# Nanobody substitutions against ribosomal protein uL29c

The target is the large ribosomal subunit protein uL29c from Phaeophyceae.

Target sequence: MSLPKIDEITMLTQGELEDEILNVKKELFRLRLRRGTKQSFKSHQIKHSKHRLAQLLMIKNSQK

Starting nanobody (both chains are numbered sequentially): QVQLQESGGGSVQAGGSLKLSCAASGRTSGIRTMGWFRQAPGQDREFVATIRELGVTRYADSVKGRFTISRDNAKNTGYLQMNSLKPEDTAVYYCAARNFYIGFRPDEIDYWGQGTQVTVSS

All structures and outcomes here are model predictions, and none has been tested experimentally.

## 1. L54Y/Y101W/I102T/R105S

Compared with the starting design, the binder carrying L54Y/Y101W/I102T/R105S shows a large predicted loss of affinity and cannot be placed reliably on the target.

In the original CDR3, Tyr101 lies against the target's Glu16, Asp19 and Glu20 and hydrogen-bonds to Asp19, while Ile102 nestles against target Ile9 and Leu12. Tryptophan lacks tyrosine's hydroxyl, and threonine offers less hydrophobic surface than isoleucine. Either could hurt, as could disturbing Leu54 of CDR2, against target Glu16, or Arg105 of CDR3, which hydrogen-bonds to target Ser2. The starting design remains the incumbent.

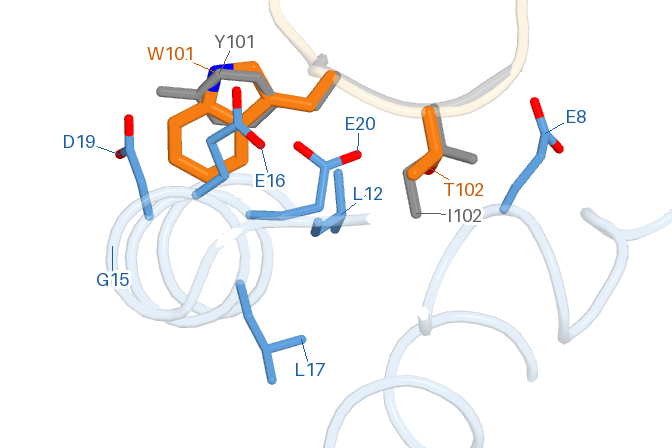
Y101W and I102T overlaid on the earlier pose near target Leu12, Glu16, Asp19 and Glu20, with old side chains gray, new ones orange and target residues blue. These views use one predicted model apiece and draw its polar contacts as dashes; some don't hold up in repeat predictions, and the text doesn't count them.

## 2. D107V

For the D107V variant, predicted binding stays about the same.

Asp107 in CDR3 only grazes the target's Met1, and valine finds no lasting partner. The binder's Arg105 also stops resting against target Ser2, at no evident cost. Position 107 seems peripheral, and the substitution is not kept.

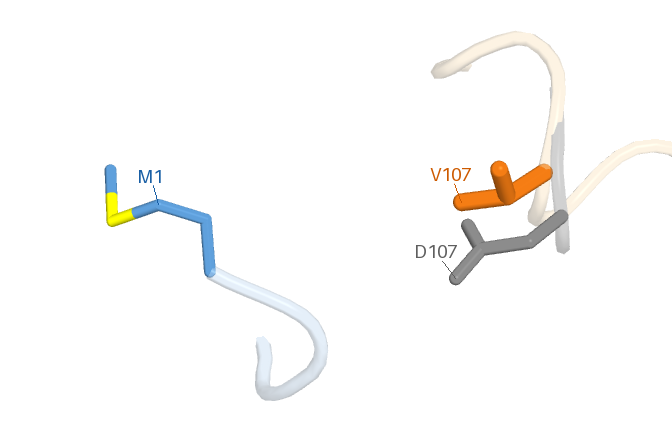
D107V shown with target Met1.

## 3. G103A

Once G103A is made, the modelled interaction with the target is strengthened.

Gly103 in CDR3 brushes the target's Glu8, and alanine adds only a light touch on target Arg52. More happens elsewhere in the binder: Arg105 forms a salt bridge with target Glu8, Glu108 hydrogen-bonds to target His48, and Glu53 no longer sits near the like-charged target Asp19. The methyl group may therefore act indirectly, by adjusting how the loop sits. This candidate becomes the incumbent.

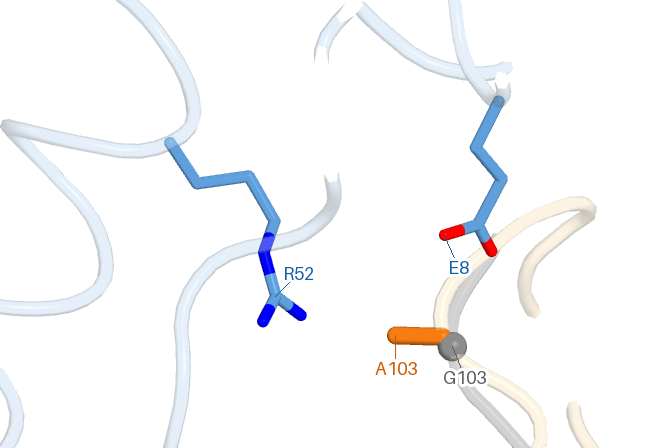
G103A shown with target Glu8 and Arg52.

## 4. R52K/L54S

It seems that R52K/L54S, when placed in the incumbent, is highly unfavorable to predicted binding, with no dependable pose emerging.

The binder's Arg52, in CDR2, forms a salt bridge with target Glu16 and a hydrogen bond to the backbone of target Met11. Lysine keeps the charge but may not serve both partners at once. Serine meanwhile replaces a leucine in light contact with Glu16. This candidate alone cannot separate the two effects, and neither substitution is retained.

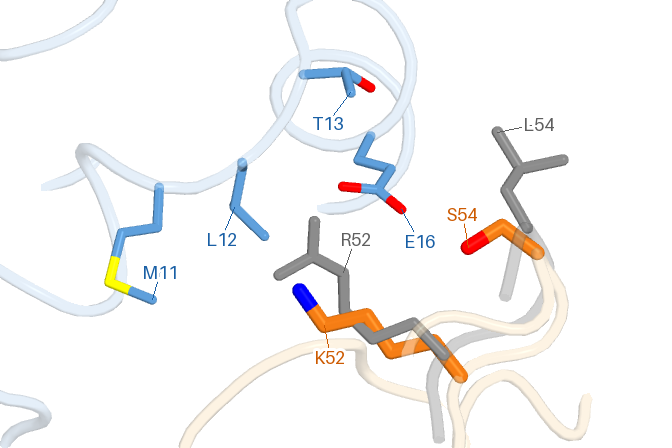
R52K and L54S shown with target Met11, Leu12, Thr13 and Glu16.

## 5. L54S

Relative to the incumbent, the binder carrying only L54S is predicted to lose much of its affinity.

Serine actually gains a hydrogen bond to target Glu16, which leucine merely skims, so the contacts do not explain the loss. Perhaps leucine's bulk supports CDR2, and an exposed hydrogen bond, competing with water, is poor compensation. L54S could by itself account for the previous candidate's result. Leu54 stays.

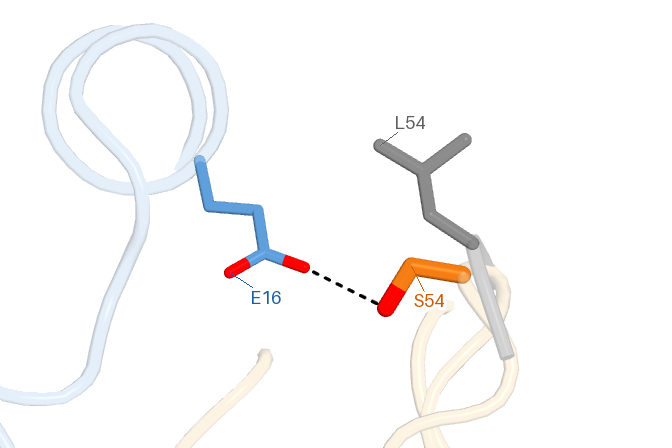
L54S shown with target Glu16.

## 6. R52H/F100Y/Y101K/I102K

For the R52H/F100Y/Y101K/I102K variant, binding probably deteriorates sharply, and the model settles on no clear arrangement.

The binder's Phe100 normally covers a helical surface formed by target Glu20, Asn23, Val24 and Glu27. It gains a hydroxyl here, while its two neighbors become lysines. Positive charge might look suitable for so acidic a region, but Tyr101 and Ile102 both contact target Leu12, and lysine is a poor stand-in for such nonpolar packing. Histidine at binder position 52 also likely forfeits the salt bridge to target Glu16. The incumbent stands.

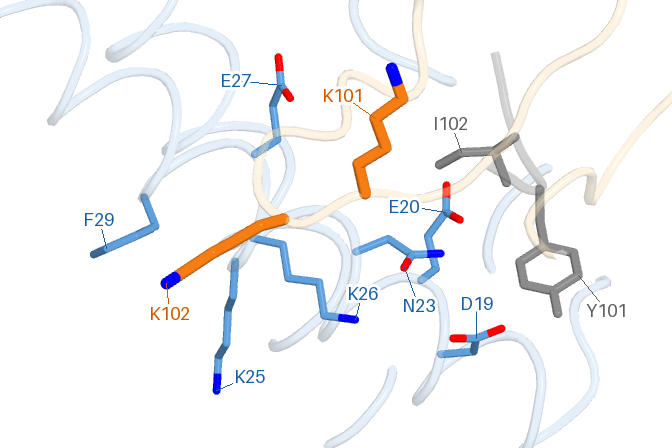
I102K and Y101K overlaid on the earlier pose, with target residues including Asp19, Glu20, Asn23 and Glu27.

## 7. R52K/R98Q/F100V/F104H

Once R52K/R98Q/F100V/F104H is made, the predicted interaction is severely undermined, leaving no trustworthy pose.

Glutamine at CDR3 position 98 should ease a repulsion with the target's Arg52, and the binder's Phe104 has no stable contact to lose. Valine, however, is much too small to cover the stretch of target helix under Phe100. That is a plausible cause, though the accompanying substitutions, including the lysine in CDR2, prevent a firm verdict. All four are dropped.

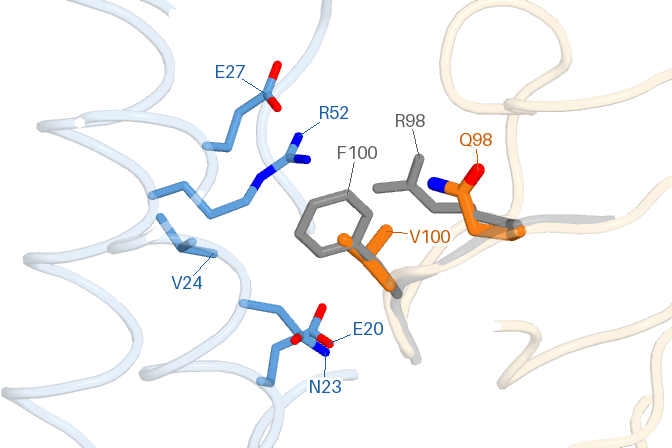
F100V and R98Q overlaid on the earlier pose near target Glu20, Asn23, Val24, Glu27 and Arg52.

## 8. R32Q/F100R/Y101R/I102Y

In the incumbent, R32Q/F100R/Y101R/I102Y appears very unfavorable to modelled binding, and the complex is left undefined.

Glutamine removes the salt bridge between Arg32 of CDR1 and target Asp19. In CDR3, two aromatic rings give way to flexible arginines, and a bulky tyrosine takes isoleucine's place beside target Ile9 and Leu12. Extra positive charge apparently cannot make up for the lost fit, and the candidate is set aside.

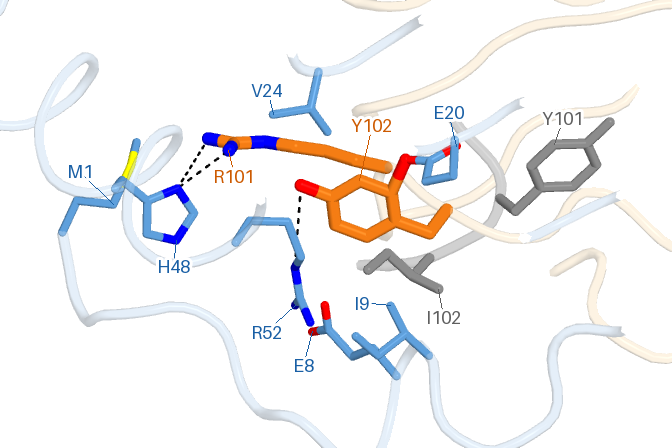
I102Y and Y101R shown with target residues including Glu8, Ile9, Glu20 and Val24.

## 9. R52K/R58M/A103G/R105D

Against the incumbent, the binder carrying R52K/R58M/A103G/R105D shows a predicted gain in affinity.

The pose shifts and the charges find new partners. The binder's Lys52 pairs with target Glu8, whereas arginine there reached Glu16 and Met11. Position 105, Glu8's former partner, is now an aspartate that pairs with target Lys5. The restored Gly103 makes a backbone hydrogen bond to Glu8, and Met58 in CDR2 lightly touches target Leu3, where arginine had no lasting contact.

There are costs: the binder's Glu108 loses target His48 and Arg52, and its Glu53 is again close to target Asp19. The substitutions plausibly work as a set, so none gets individual credit, and the advantage of Ala103 may belong to the earlier setting. All four enter the new incumbent.

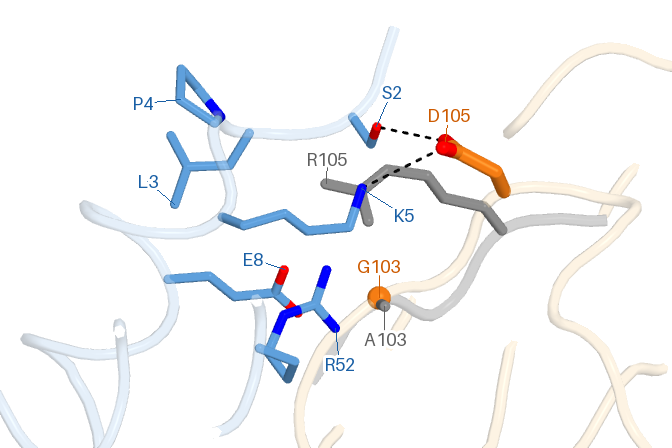
R105D and A103G shown with target residues including Lys5, Glu8 and Arg52.

## 10. L54Y/G103T

For the L54Y/G103T variant, binding is expected to deteriorate greatly, and no convincing pose is found.

The incumbent's Leu54 now lies firmly against target Glu16, and Gly103 brings its backbone up to target Glu8. A tyrosine ring may not fit the first site, while branched threonine could crowd the second or restrict the loop's conformation. Neither is carried forward.

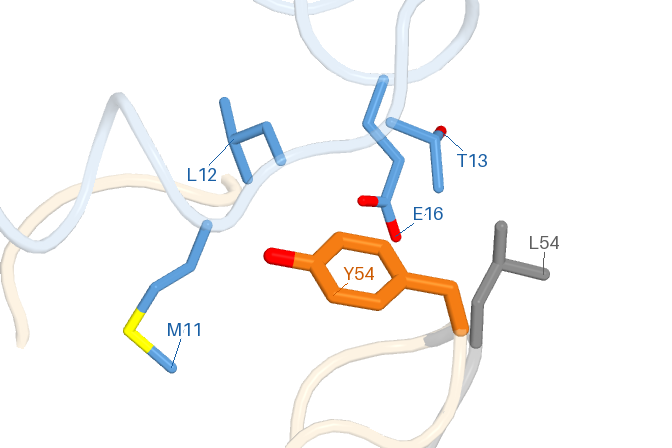
L54Y overlaid on the earlier pose near target Met11, Leu12, Thr13 and Glu16.

## 11. R32N/M58N/G103Y/D105N

With R32N/M58N/G103Y/D105N made, the computed interaction is badly weakened and its geometry becomes uncertain.

Neutral asparagines eliminate two salt bridges, from binder Arg32 to target Asp19 and from binder Asp105 to target Lys5. A third replaces the nonpolar Met58 near target Leu3, and tyrosine adds a large ring where the loop approaches target Glu8. Any of these could contribute, and the incumbent is unchanged.

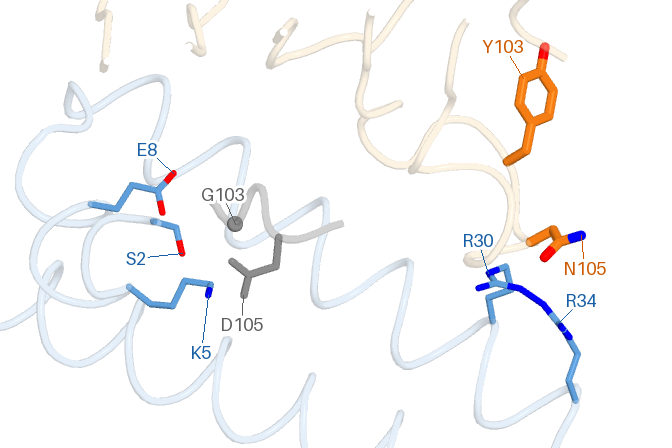
G103Y and D105N overlaid on the earlier pose, with target residues including Ser2, Lys5 and Glu8.

## 12. E53R/N99K

It seems that E53R/N99K, added to the incumbent, is favorable to predicted binding.

Glu53 in CDR2 puts a negative charge beside the target's Asp19, and arginine turns that repulsion into a salt bridge. In CDR3, Asn99 only brushes target Asn23, whereas Lys99 hydrogen-bonds to it through the backbone. The binder's Val56 also settles against target Met11. The charge reversal is the most natural explanation, although it is not tested alone. Both substitutions are adopted.

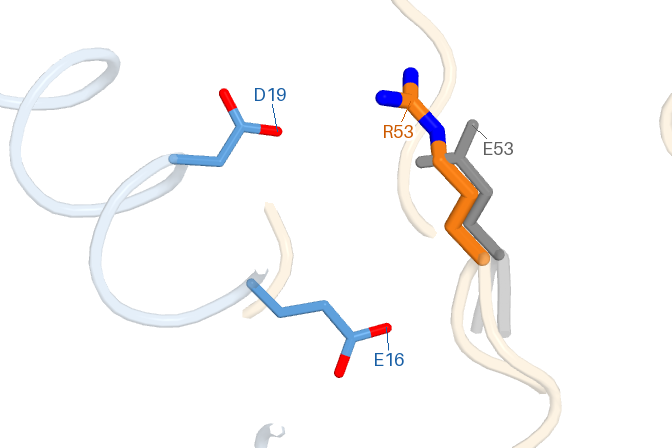
E53R shown with target Glu16 and Asp19.

## 13. R53N/F100R/F104I/D105W

Compared with the incumbent, the binder carrying R53N/F100R/F104I/D105W shows a steep predicted drop in affinity and has no reliable placement.

This removes the salt bridges from binder Arg53 to target Asp19 and from binder Asp105 to target Lys5. It also replaces two CDR3 rings: Phe100 on the target helix and Phe104, which now rests against target Met1. With so many contacts disturbed, no single cause stands out. The candidate is discarded.

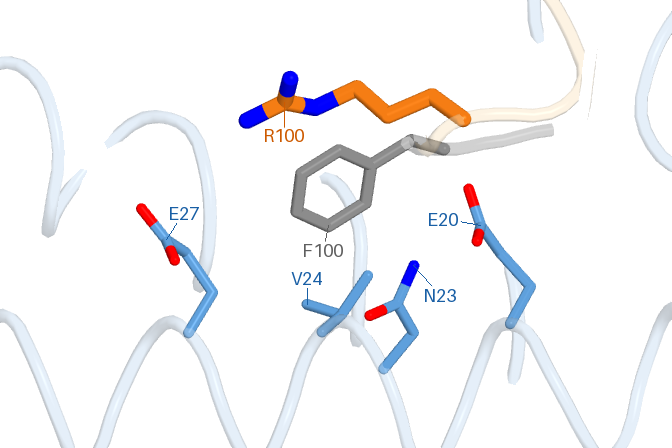
F100R overlaid on the earlier pose near target Glu20, Asn23, Val24 and Glu27.

## 14. K52R/D105G

For the K52R/D105G variant, predicted binding declines markedly.

Arginine at binder position 52 returns to target Glu16 and the Met11 backbone, abandoning lysine's salt bridge with Glu8. At the same time, binder Leu54 loses Glu16 and Val56 loses Met11, which suggests that arginine competes with its own CDR2 neighbors in this setting. Glycine gives up both the salt bridge to target Lys5 and a hydrogen bond to the backbone of target Met1. Either substitution could be responsible, so Lys52 and Asp105 both remain.

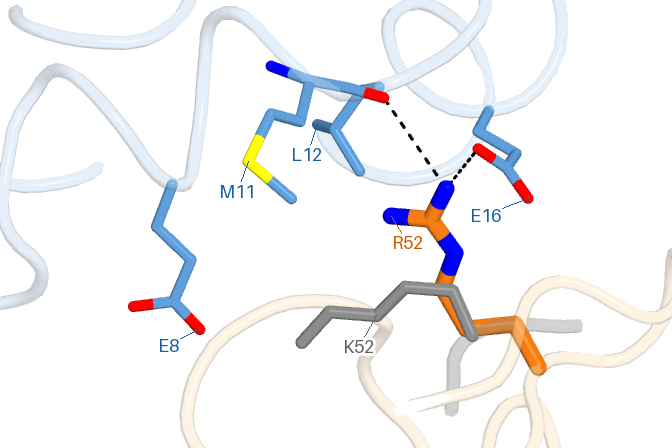
K52R shown with target Glu8, Met11, Leu12 and Glu16.

## 15. V56E/F100L

Once V56E/F100L is made, the modelled interaction is heavily undermined, with no well-defined pose.

Glutamate puts a charge where the binder's Val56 makes a nonpolar contact with target Met11, in an already acidic region. Leucine keeps position 100 hydrophobic but lacks the broad, flat face that phenylalanine lays across the target helix. Both are plausible liabilities, and neither is kept.

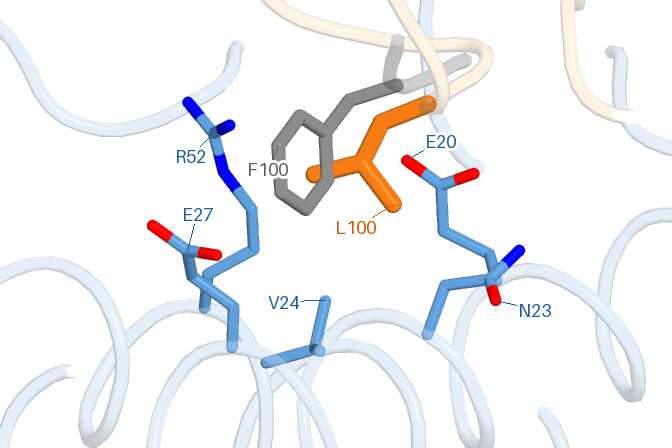
F100L shown with target Glu20, Asn23, Val24, Glu27 and Arg52.

## 16. F100R/Y101F/I102L/D105P

Placed in the incumbent, F100R/Y101F/I102L/D105P looks strongly unfavorable to predicted binding and yields no credible complex.

Even the conservative substitutions give something up. Phenylalanine at binder position 101 lacks the hydroxyl for bonding to target Asp19, and leucine at 102 presents a different shape to target Ile9 and Leu12. Their effects cannot be separated from losing the Phe100 ring, or from a proline that stiffens CDR3 and cannot pair with target Lys5. The incumbent holds.

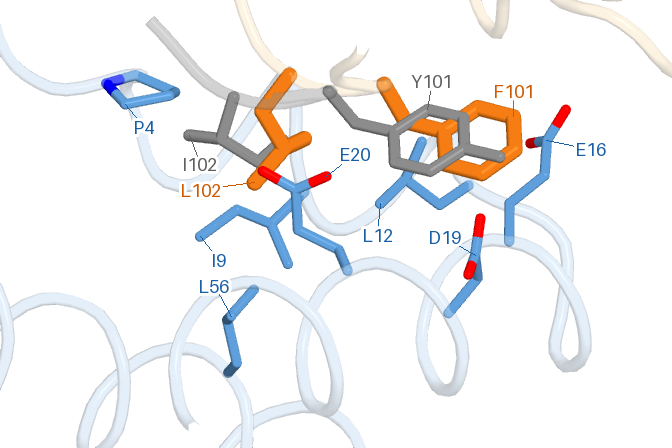
I102L and Y101F shown with target residues including Ile9, Leu12, Asp19 and Glu20.

## 17. K52R/F100H/Y101K/I102V

Relative to the incumbent, the binder carrying K52R/F100H/Y101K/I102V shows a large computed loss of affinity, and its position on the target is unresolved.

Histidine and valine are smaller than the CDR3 residues they replace, and lysine removes the ring at position 101. Together they probably thin the packing around target Leu12, Glu20 and Val24, while the CDR2 substitution puts the salt bridge to target Glu8 at risk. None is adopted.

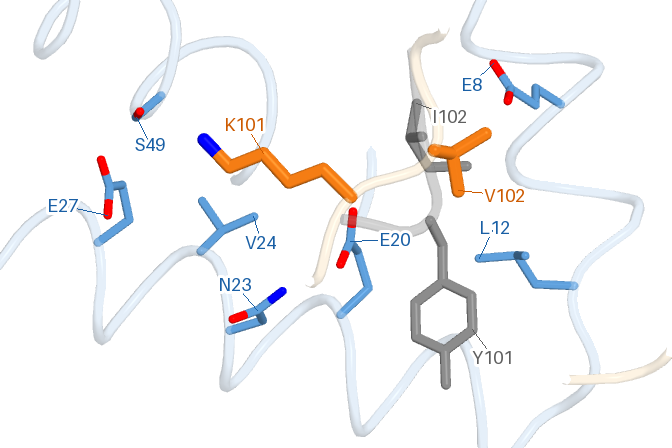
I102V and Y101K overlaid on the earlier pose, with target residues including Glu8, Leu12, Glu20 and Val24.

## 18. F100M/Y101G/G103R/F104P

For the F100M/Y101G/G103R/F104P variant, binding probably worsens a great deal, and the model offers no firm pose.

CDR3 loses three aromatic rings, which cover the target from Glu16 to Glu27 and at Met1. Arginine at position 103 might complement target Glu8 in charge, but it adds bulk where the backbone approaches closely, and the adjacent proline may reshape the loop. The incumbent is retained.

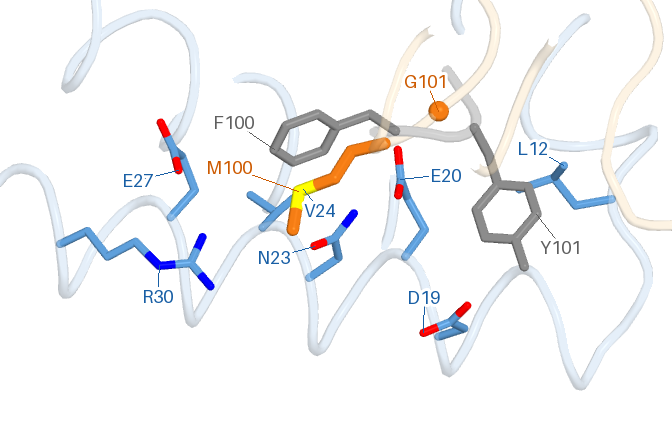
F100M and Y101G overlaid on the earlier pose, with target residues including Leu12, Asp19, Glu20 and Val24.

## The best design and what the target favors

Candidate 12 is the best overall. It carries R52K/E53R/R58M/N99K/R105D relative to the start, has a confidently modelled interface and is predicted to bind far better.

Final sequence: QVQLQESGGGSVQAGGSLKLSCAASGRTSGIRTMGWFRQAPGQDREFVATIKRLGVTMYADSVKGRFTISRDNAKNTGYLQMNSLKPEDTAVYYCAARKFYIGFDPDEIDYWGQGTQVTVSS

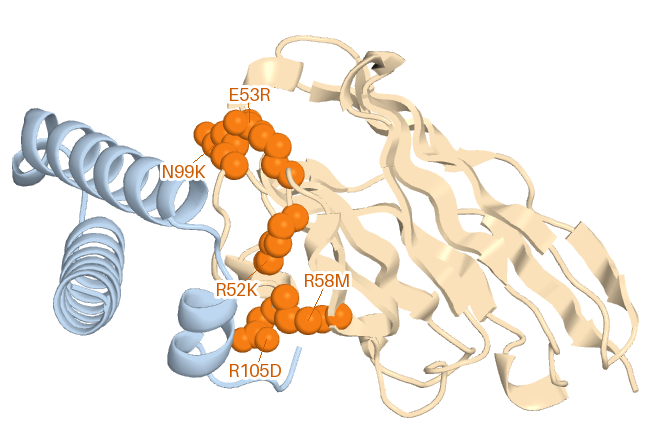
The final complex, with the target pale blue, the binder pale orange and side chains that differ from the start as orange spheres.

The predictions favor a CDR3 core of Phe100, Tyr101 and Ile102. These supply a flat ring over target Asn23 and Val24, a hydroxyl-bearing ring at Asp19, and a branched hydrophobe against Ile9 and Leu12, with two backbone hydrogen bonds to Glu20. Every candidate that alters this core fares far worse, though always with several substitutions at once.

Around the core, the predictions favor charges matched to specific partners: binder Arg32 and Arg53 for target Asp19, Lys52 for target Glu8, and Asp105 and Glu108 for target Lys5. Nonpolar side chains suit the target's N-terminal region, where the final binder's Met58 contacts Met1, Leu3 and Met11, Val56 contacts Met11, and Phe104 and framework Phe47 contact Met1. Binder position 54 does best as leucine, and position 103 as a small residue, glycine in the final pose.

The models argue against trading the core's packing for positive charge, shrinking Leu54 to serine for a hydrogen bond, adding bulk at position 103 or stripping away the salt bridges. They also suggest avoiding an acidic side chain beside target Asp19.